Side-chain swaps in a minibinder against a Toprim domain-containing protein

The target was a Toprim domain-containing protein with this sequence: MNRKSTGGNPTQDVRFESAGRALALARERNRDVEQGGSSCPVLIEGIKDVKALRRLGFTGAIEQLNRGWDRSRLVAYLFEKYGCNNPNDGGPAIILLMDWDRTGGRIQNDMSMRLRAMDVSLDEETRIELVRAMKPEGKTIESLAPFASELREKMSHHDPDGSDGEE

The starting binder had this sequence: HKPTPGNAEWLSKLSPEEQELFSQLLQLQSMLEAEINSKNADQKIIDALESRILELLAMAKKARGRRKAAEAAQ

In silico complex, binder last:
């Protein structure tokens, strides 16, 4: 049985509140230090995921997996650039947000193992909450884009400084 | 093995020790992908390749530290 019936099925509004909280916490850390955040990068797969996060109000660094580099080079680059922990808040150095389809899950695990082998601390909890909350709607970061207006409203409950009125 | 064009320039800026480690990592990644995508993938082989990759990444971190220390001493 591969239906989406594991555990409870909260209403869409309750699920979007949960997703909004997770996104808001990540967006706050992603924001540049000069604007009150921690300058923590988000690592995602490709350009459509970047656009989705920008529609959700992420303004900090977003790193793409898909840049034509082999994984070992990308891991080395990320370690060189971001270190083991975020220097501004002491928390995870990178927010790791691969898609939650089969390929995305495999990439998430592979990158997590490689980065942790270099002692890079990771936020994977944001993705876990997004998978739990948003899987009925889609399987990718890109799939959040149609819901950006409603998700941003929920995010404003936890990251009001990230609200702007247009996008 | 032969790195991508951008990899050759990047590797040339690393120490000889790092270059050797990343050359092995590129080869191991190729072997891992081939095994994962095979019709009769062997989990024991996958586990061994993943373990070796993680060992080499830890060694590469140490090799980078040695290069940075040598650069700072100049």
């Amino acid at each position: 049985m591969n239906r989406k019936s594991t555990g409870g099925n909260p209403t869409q509004d309750v699920r979007f509140e949960s997703a909004g909280r997770a996104l808001a916490l990540a967006r706050e850390r992603n924001r540049d230090v000069e604007q009150g955040g921690s300058s923590c990068p988000v690592l995602i797969e490709g350009i459509k995921d970047v656009k989705a996060l920008r529609r959700l109000g992420f303004t900090g660094a977003i790193e793409q997996l898909n840049r034509g580099w082999d994984r070992s080079r990308l891991v080395a680059y990320l370690f060189e650039k971001y270190g083991c922990n975020n220097p501004n808040d002491g928390g995870p150095a990178i927010i790791l947000l691969m898609d939650w389809d089969r390929t995305g899950g495999r990439i998430q695990n592979d990158m997590s193992m490689r980065l942790r082998a270099m002692d890079v601390s990771l936020d994977e909890e944001t993705r876990i909450e997004l998978v739990r909350a948003m899987k009925p709607e889609g399987k990718t970061i890109e799939s959040l884009a149609p819901f950006a207006s409603e998700l941003r409203e929920k995010m404003s409950h936890h990251d009001p400084d990230g609200s702007d009125g247009e996008e | 093995h032969k790195p991508t064009p951008g990899n050759a320039e990047w590797l040339s800026k690393l120490s000889p020790e790092e270059q050797e480690l990343f050359s092995q990592l590129l080869q191991l990644q190729s072997m891992l992908e081939a095994e994962i995508n095979s019709k009769n993938a062997d989990q024991k082989i996958i586990d061994a390749l993943e373990s070796r990759i993680l060992e080499l990444l830890a060694m590469a971190k140490k090799a980078r530290g040695r290069r940075k220390a040598a650069e700072a001493a100049q």

All structures and binding outcomes described here were predicted by computation, not measured.

Binding-wise, the Asn7Glu variant was predicted to be greatly improved over the start. Asn7, in the binder's first helix, had only grazed the target's Asp70 and Arg73. Glu7 formed a salt bridge with target Arg67 and rested against Trp69 and Tyr77, while the binder's Trp10 and Leu11 also gained contacts. A longer, negatively charged side chain probably suited this arginine-bearing patch. The variant became the running best.

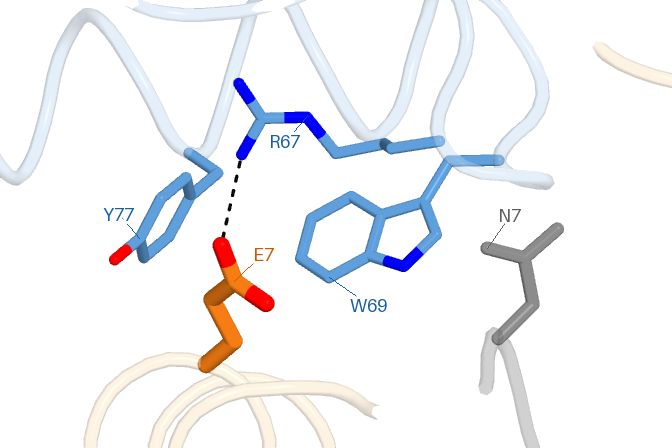
Asn7Glu near target Arg67, Trp69 and Tyr77, with the old binder laid onto the new pose, the old side chain gray, the new one orange and target residues blue. Dashes in these pictures mark polar contacts in a single prediction; the discussion ignores those that don't recur across predictions.

When it came to Arg64Tyr, in the third helix, modelled binding stayed about where it was. Arg64 had leaned on the target's Phe79 and formed a salt bridge with Glu80. Tyrosine gave up the charge but lay against both residues, which suggested that this salt bridge was dispensable. The swap was not kept.

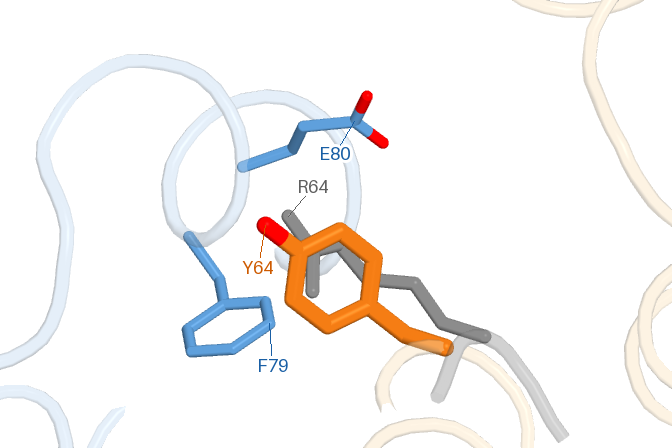
Arg64Tyr beside target Phe79 and Glu80.

Leu14Lys was computed to be strongly unfavorable. Leu14, in a binder loop, had made no lasting contact with the target, whereas the lysine touched target Asp119 and the binder sat in a different pose. The new charge may have favored another arrangement, or the leucine may have supported the binder's own fold.

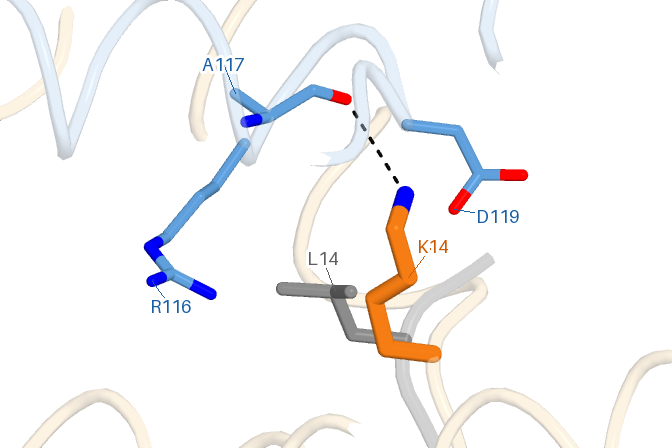
Leu14Lys with target Arg116, Ala117 and Asp119, the old binder laid onto the new pose.

The Leu25Arg variant's predicted affinity for the target decreased sharply. Leu25, in the second helix, had sat against target Ser72, and with arginine there the binder could not be placed reliably. A long, charged side chain plausibly did not fit that spot.

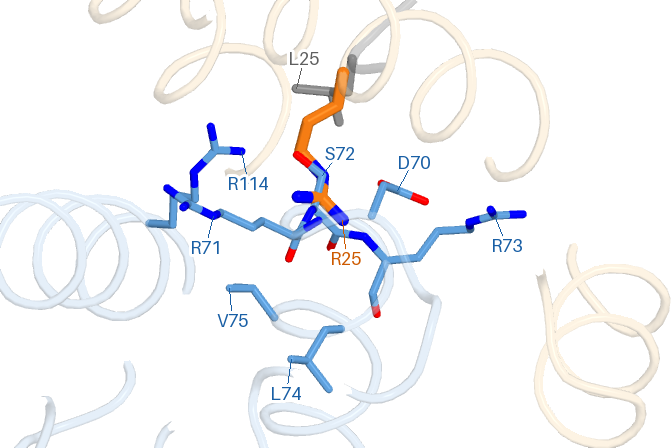
Leu25Arg laid onto the earlier design's pose, with target Asp70 through Val75 and Arg114.

Binding-wise, the Gln29Asn variant was much improved in the prediction. This second-helix position hydrogen-bonded to target Arg114 both before and after the amide side chain was shortened, so its own contacts did not explain the gain. Elsewhere, the binder's His1 met target Asp70, and its Thr4 settled against Gly68 and hydrogen-bonded to Trp69, although Glu7 let go of target Arg67 and Tyr77. The shorter side chain may have allowed a fit that engaged the binder's N-terminal tail. Asn7Glu/Gln29Asn became the running best.

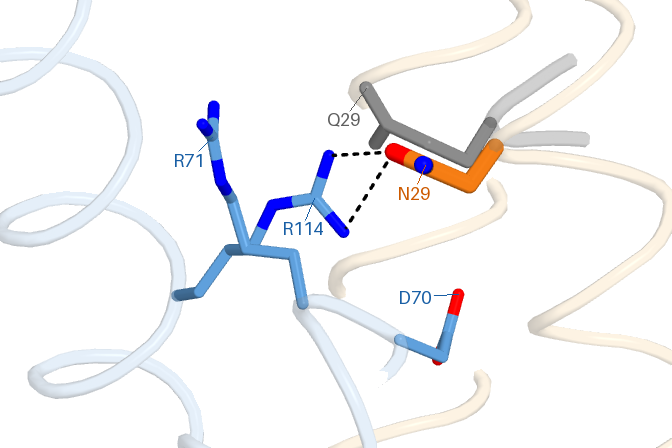
Gln29Asn with target Asp70, Arg71 and Arg114.

With Arg67Ser, in the binder's third helix, predicted binding got far worse. The binder's Arg67 had only brushed target Glu80, and serine made no consistent contact, a local change too small to explain the result. Tail contacts made by His1 and Thr4 were lost, however, and removing a positive charge near Glu80 may also have mattered.

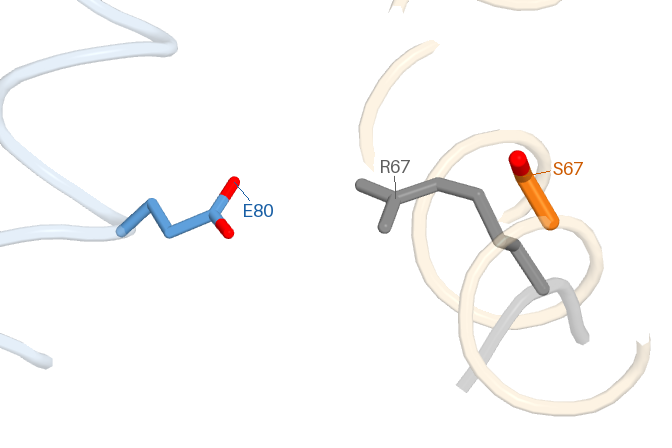
The binder's Arg67Ser swap beside target Glu80.

Leu57His came out as unfavorable in the prediction. Leu57, in the third helix, had nestled among the target's Ser72, Arg114, Ala117 and Met118. Histidine reached Val75 and hydrogen-bonded to Arg114 but left Ala117 and Met118, and some tail contacts disappeared. The added hydrogen bond apparently did not repay the lost nonpolar packing.

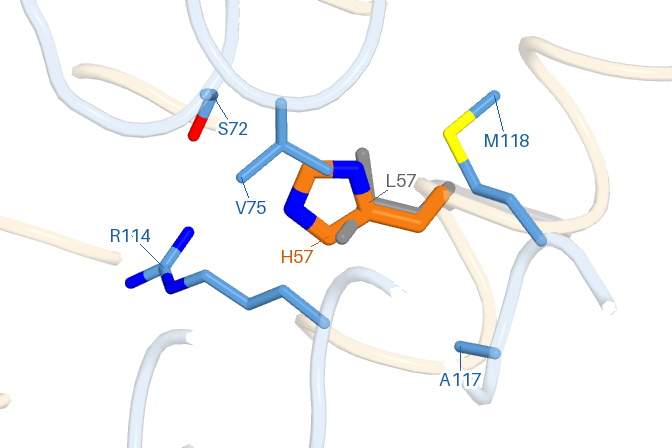
Leu57His among target Ser72, Val75, Arg114, Ala117 and Met118.

The Phe22Leu variant's computed affinity decreased. From the second helix, the Phe22 ring had covered the target's Ser72, Arg73 and Ala76, which leucine scarcely reached. Being hydrophobic did not seem to be enough here without the size of the ring.

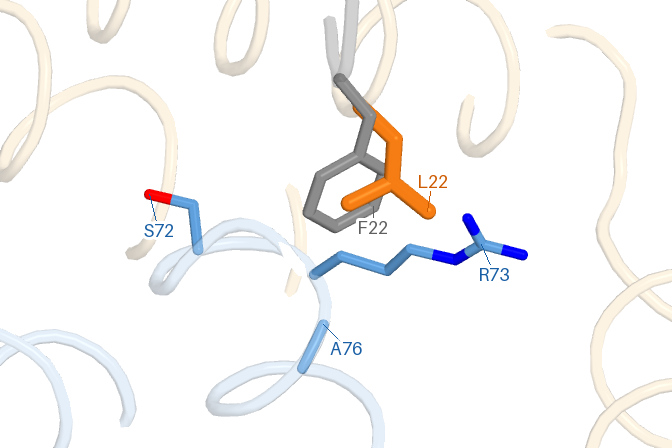
Phe22Leu facing target Ser72, Arg73 and Ala76.

Binding-wise, the Leu57Phe variant was predicted to be severely impaired. Leucine had fitted between target Ser72 and the helix carrying Arg114, Ala117 and Met118, but phenylalanine yielded no trustworthy arrangement of the complex. Together with the histidine result, this suggested a space shaped for a branched aliphatic side chain and poorly suited to rings.

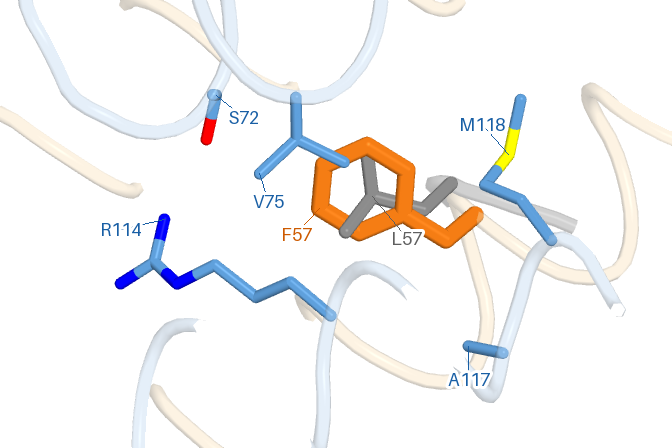
Leu57Phe laid onto the earlier design's pose, with target Ser72, Val75, Arg114, Ala117 and Met118.

When it came to Glu7Asn, which restored the starting residue, modelled binding got much worse. In the running best, Glu7 lay against target Trp69, formed a salt bridge with Arg73 and hydrogen-bonded to the backbone of Asp70. Asparagine kept the Trp69 contact and hydrogen-bonded to Arg73, but the salt bridge, the backbone bond and several tail contacts were gone. This again pointed to the value of glutamate's charge and reach.

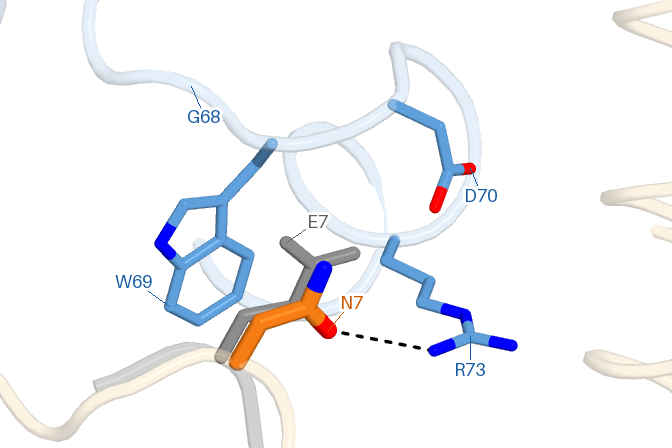
Glu7Asn with target Gly68, Trp69, Asp70 and Arg73.

Glu50Asp had essentially no effect on predicted binding. Glu50, in the third helix, had rested on target Met113, while the shorter aspartate sat near the like charge of target Asp110. Neither difference appeared to matter much, and the running best kept Glu50.

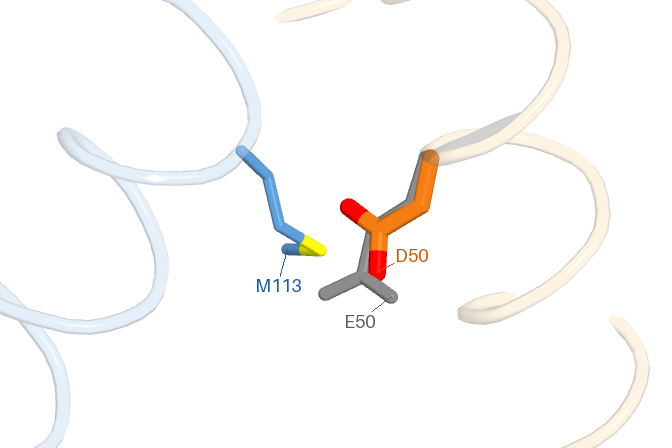
Glu50Asp beside target Met113.

The Glu7His variant's expected affinity fell steeply. Histidine still touched target Trp69 but made neither the salt bridge to Arg73 nor the hydrogen bond to the Asp70 backbone, and the tail again lost contacts. Like asparagine, a largely neutral ring seemed a poor substitute for a carboxylate.

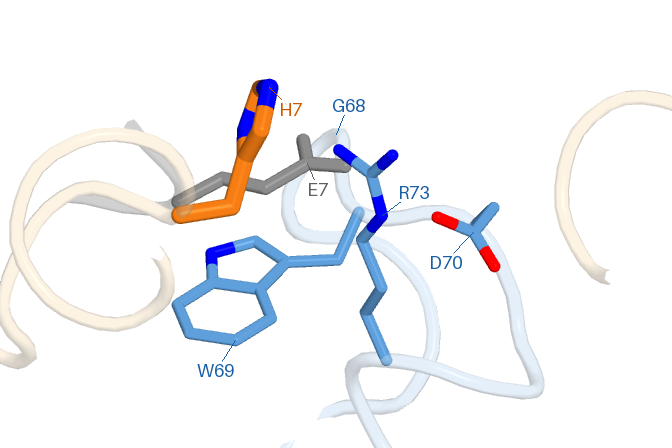
Glu7His with target Gly68, Trp69, Asp70 and Arg73.

Binding-wise, the Glu50Leu variant was computed to be about unchanged. Leucine lay against target Met113 just as glutamate had. A more hydrophobic partner for the methionine brought no evident benefit, and the swap was not carried forward.

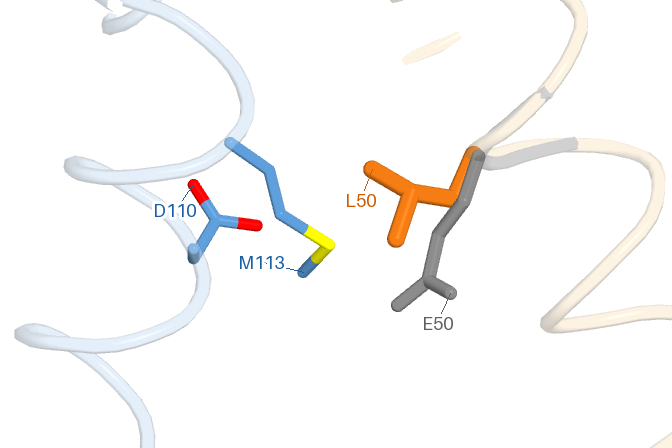
Glu50Leu near target Asp110 and Met113.

With Arg64Leu, predicted binding got far worse. Arg64 had leaned on target Phe79, whereas leucine touched Glu80 instead, and the binder's His1 and Thr4 lost contacts. Tyrosine had kept the Phe79 contact and been tolerated in an earlier running best, so reaching that ring probably counted for more than carrying a charge.

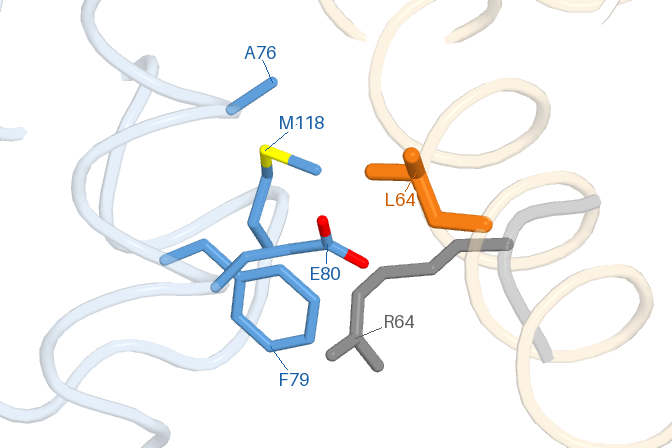
Arg64Leu with target Ala76, Phe79, Glu80 and Met118.

Glu50Gln made no appreciable difference to modelled binding and was not kept. The neutral glutamine only skimmed the target's Asp110 and Met113, where glutamate had made a steady contact with the methionine. As with aspartate and leucine, the result implied that position 50 contributed little.

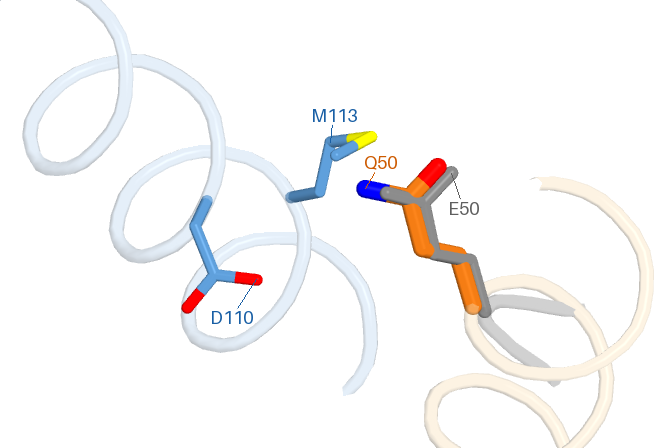
Glu50Gln near target Asp110 and Met113.

The Trp10Val variant's predicted affinity decreased greatly. Trp10, in the first helix, had spread across the target's Trp69, Arg73, Ala76 and Tyr77 and hydrogen-bonded to Glu80. Valine touched only Tyr77 and Glu80, and the tail's contacts shifted. Such a small side chain presumably could replace neither the broad face of the indole nor its hydrogen-bond donor.

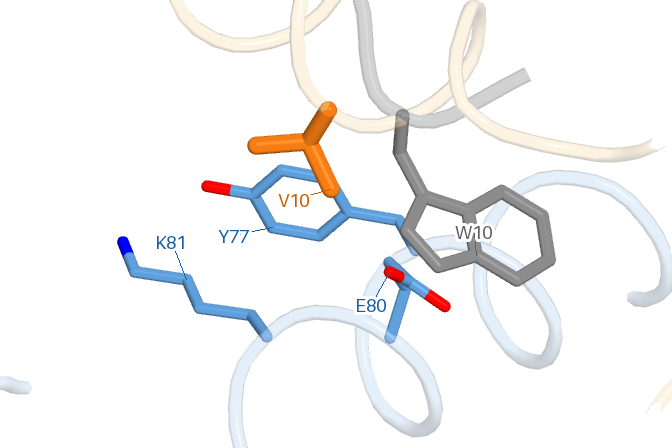
Trp10Val with target Tyr77, Glu80 and Lys81, the old binder laid onto the new pose.

The best design overall was Asn7Glu/Gln29Asn, predicted to bind far better than the start and with a confidently modelled interface. Its sequence was: HKPTPGEAEWLSKLSPEEQELFSQLLQLNSMLEAEINSKNADQKIIDALESRILELLAMAKKARGRRKAAEAAQ

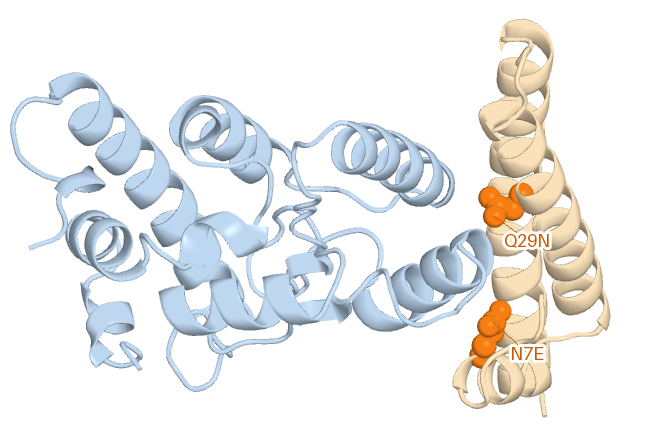
The whole final complex, with the target pale blue, the binder pale orange and the Asn7Glu/Gln29Asn side chains as orange spheres.

For this target, the predictions favored a binder that used all three helices. In the first, they favored glutamate at position 7, paired with target Arg73 and the Asp70 backbone, and a broad tryptophan at 10 over the surface from Trp69 to Glu80. In the second, they favored an aromatic ring at 22 and leucine at 25 around target Ser72, with the short amide of asparagine at 29 facing Arg114. In the third, they favored leucine at 57 against target Ala117 and Met118, a side chain at 64 long enough to reach Phe79, and arginine over serine at 67. The binder's Leu54 and Lys61 also sat in the interface, the latter in a salt bridge with target Asp119, but neither was varied. Position 50 accepted every replacement tried.

The predictions argued against neutral residues at 7, smaller side chains at 10 and 22, lysine at 14, arginine at 25, rings at 57 and leucine at 64. Many of the poorer variants also lost the contacts of the binder's His1 and Thr4 with the target loop from Gly68 to Asp70, so those looked worth preserving, although no swap tested them directly.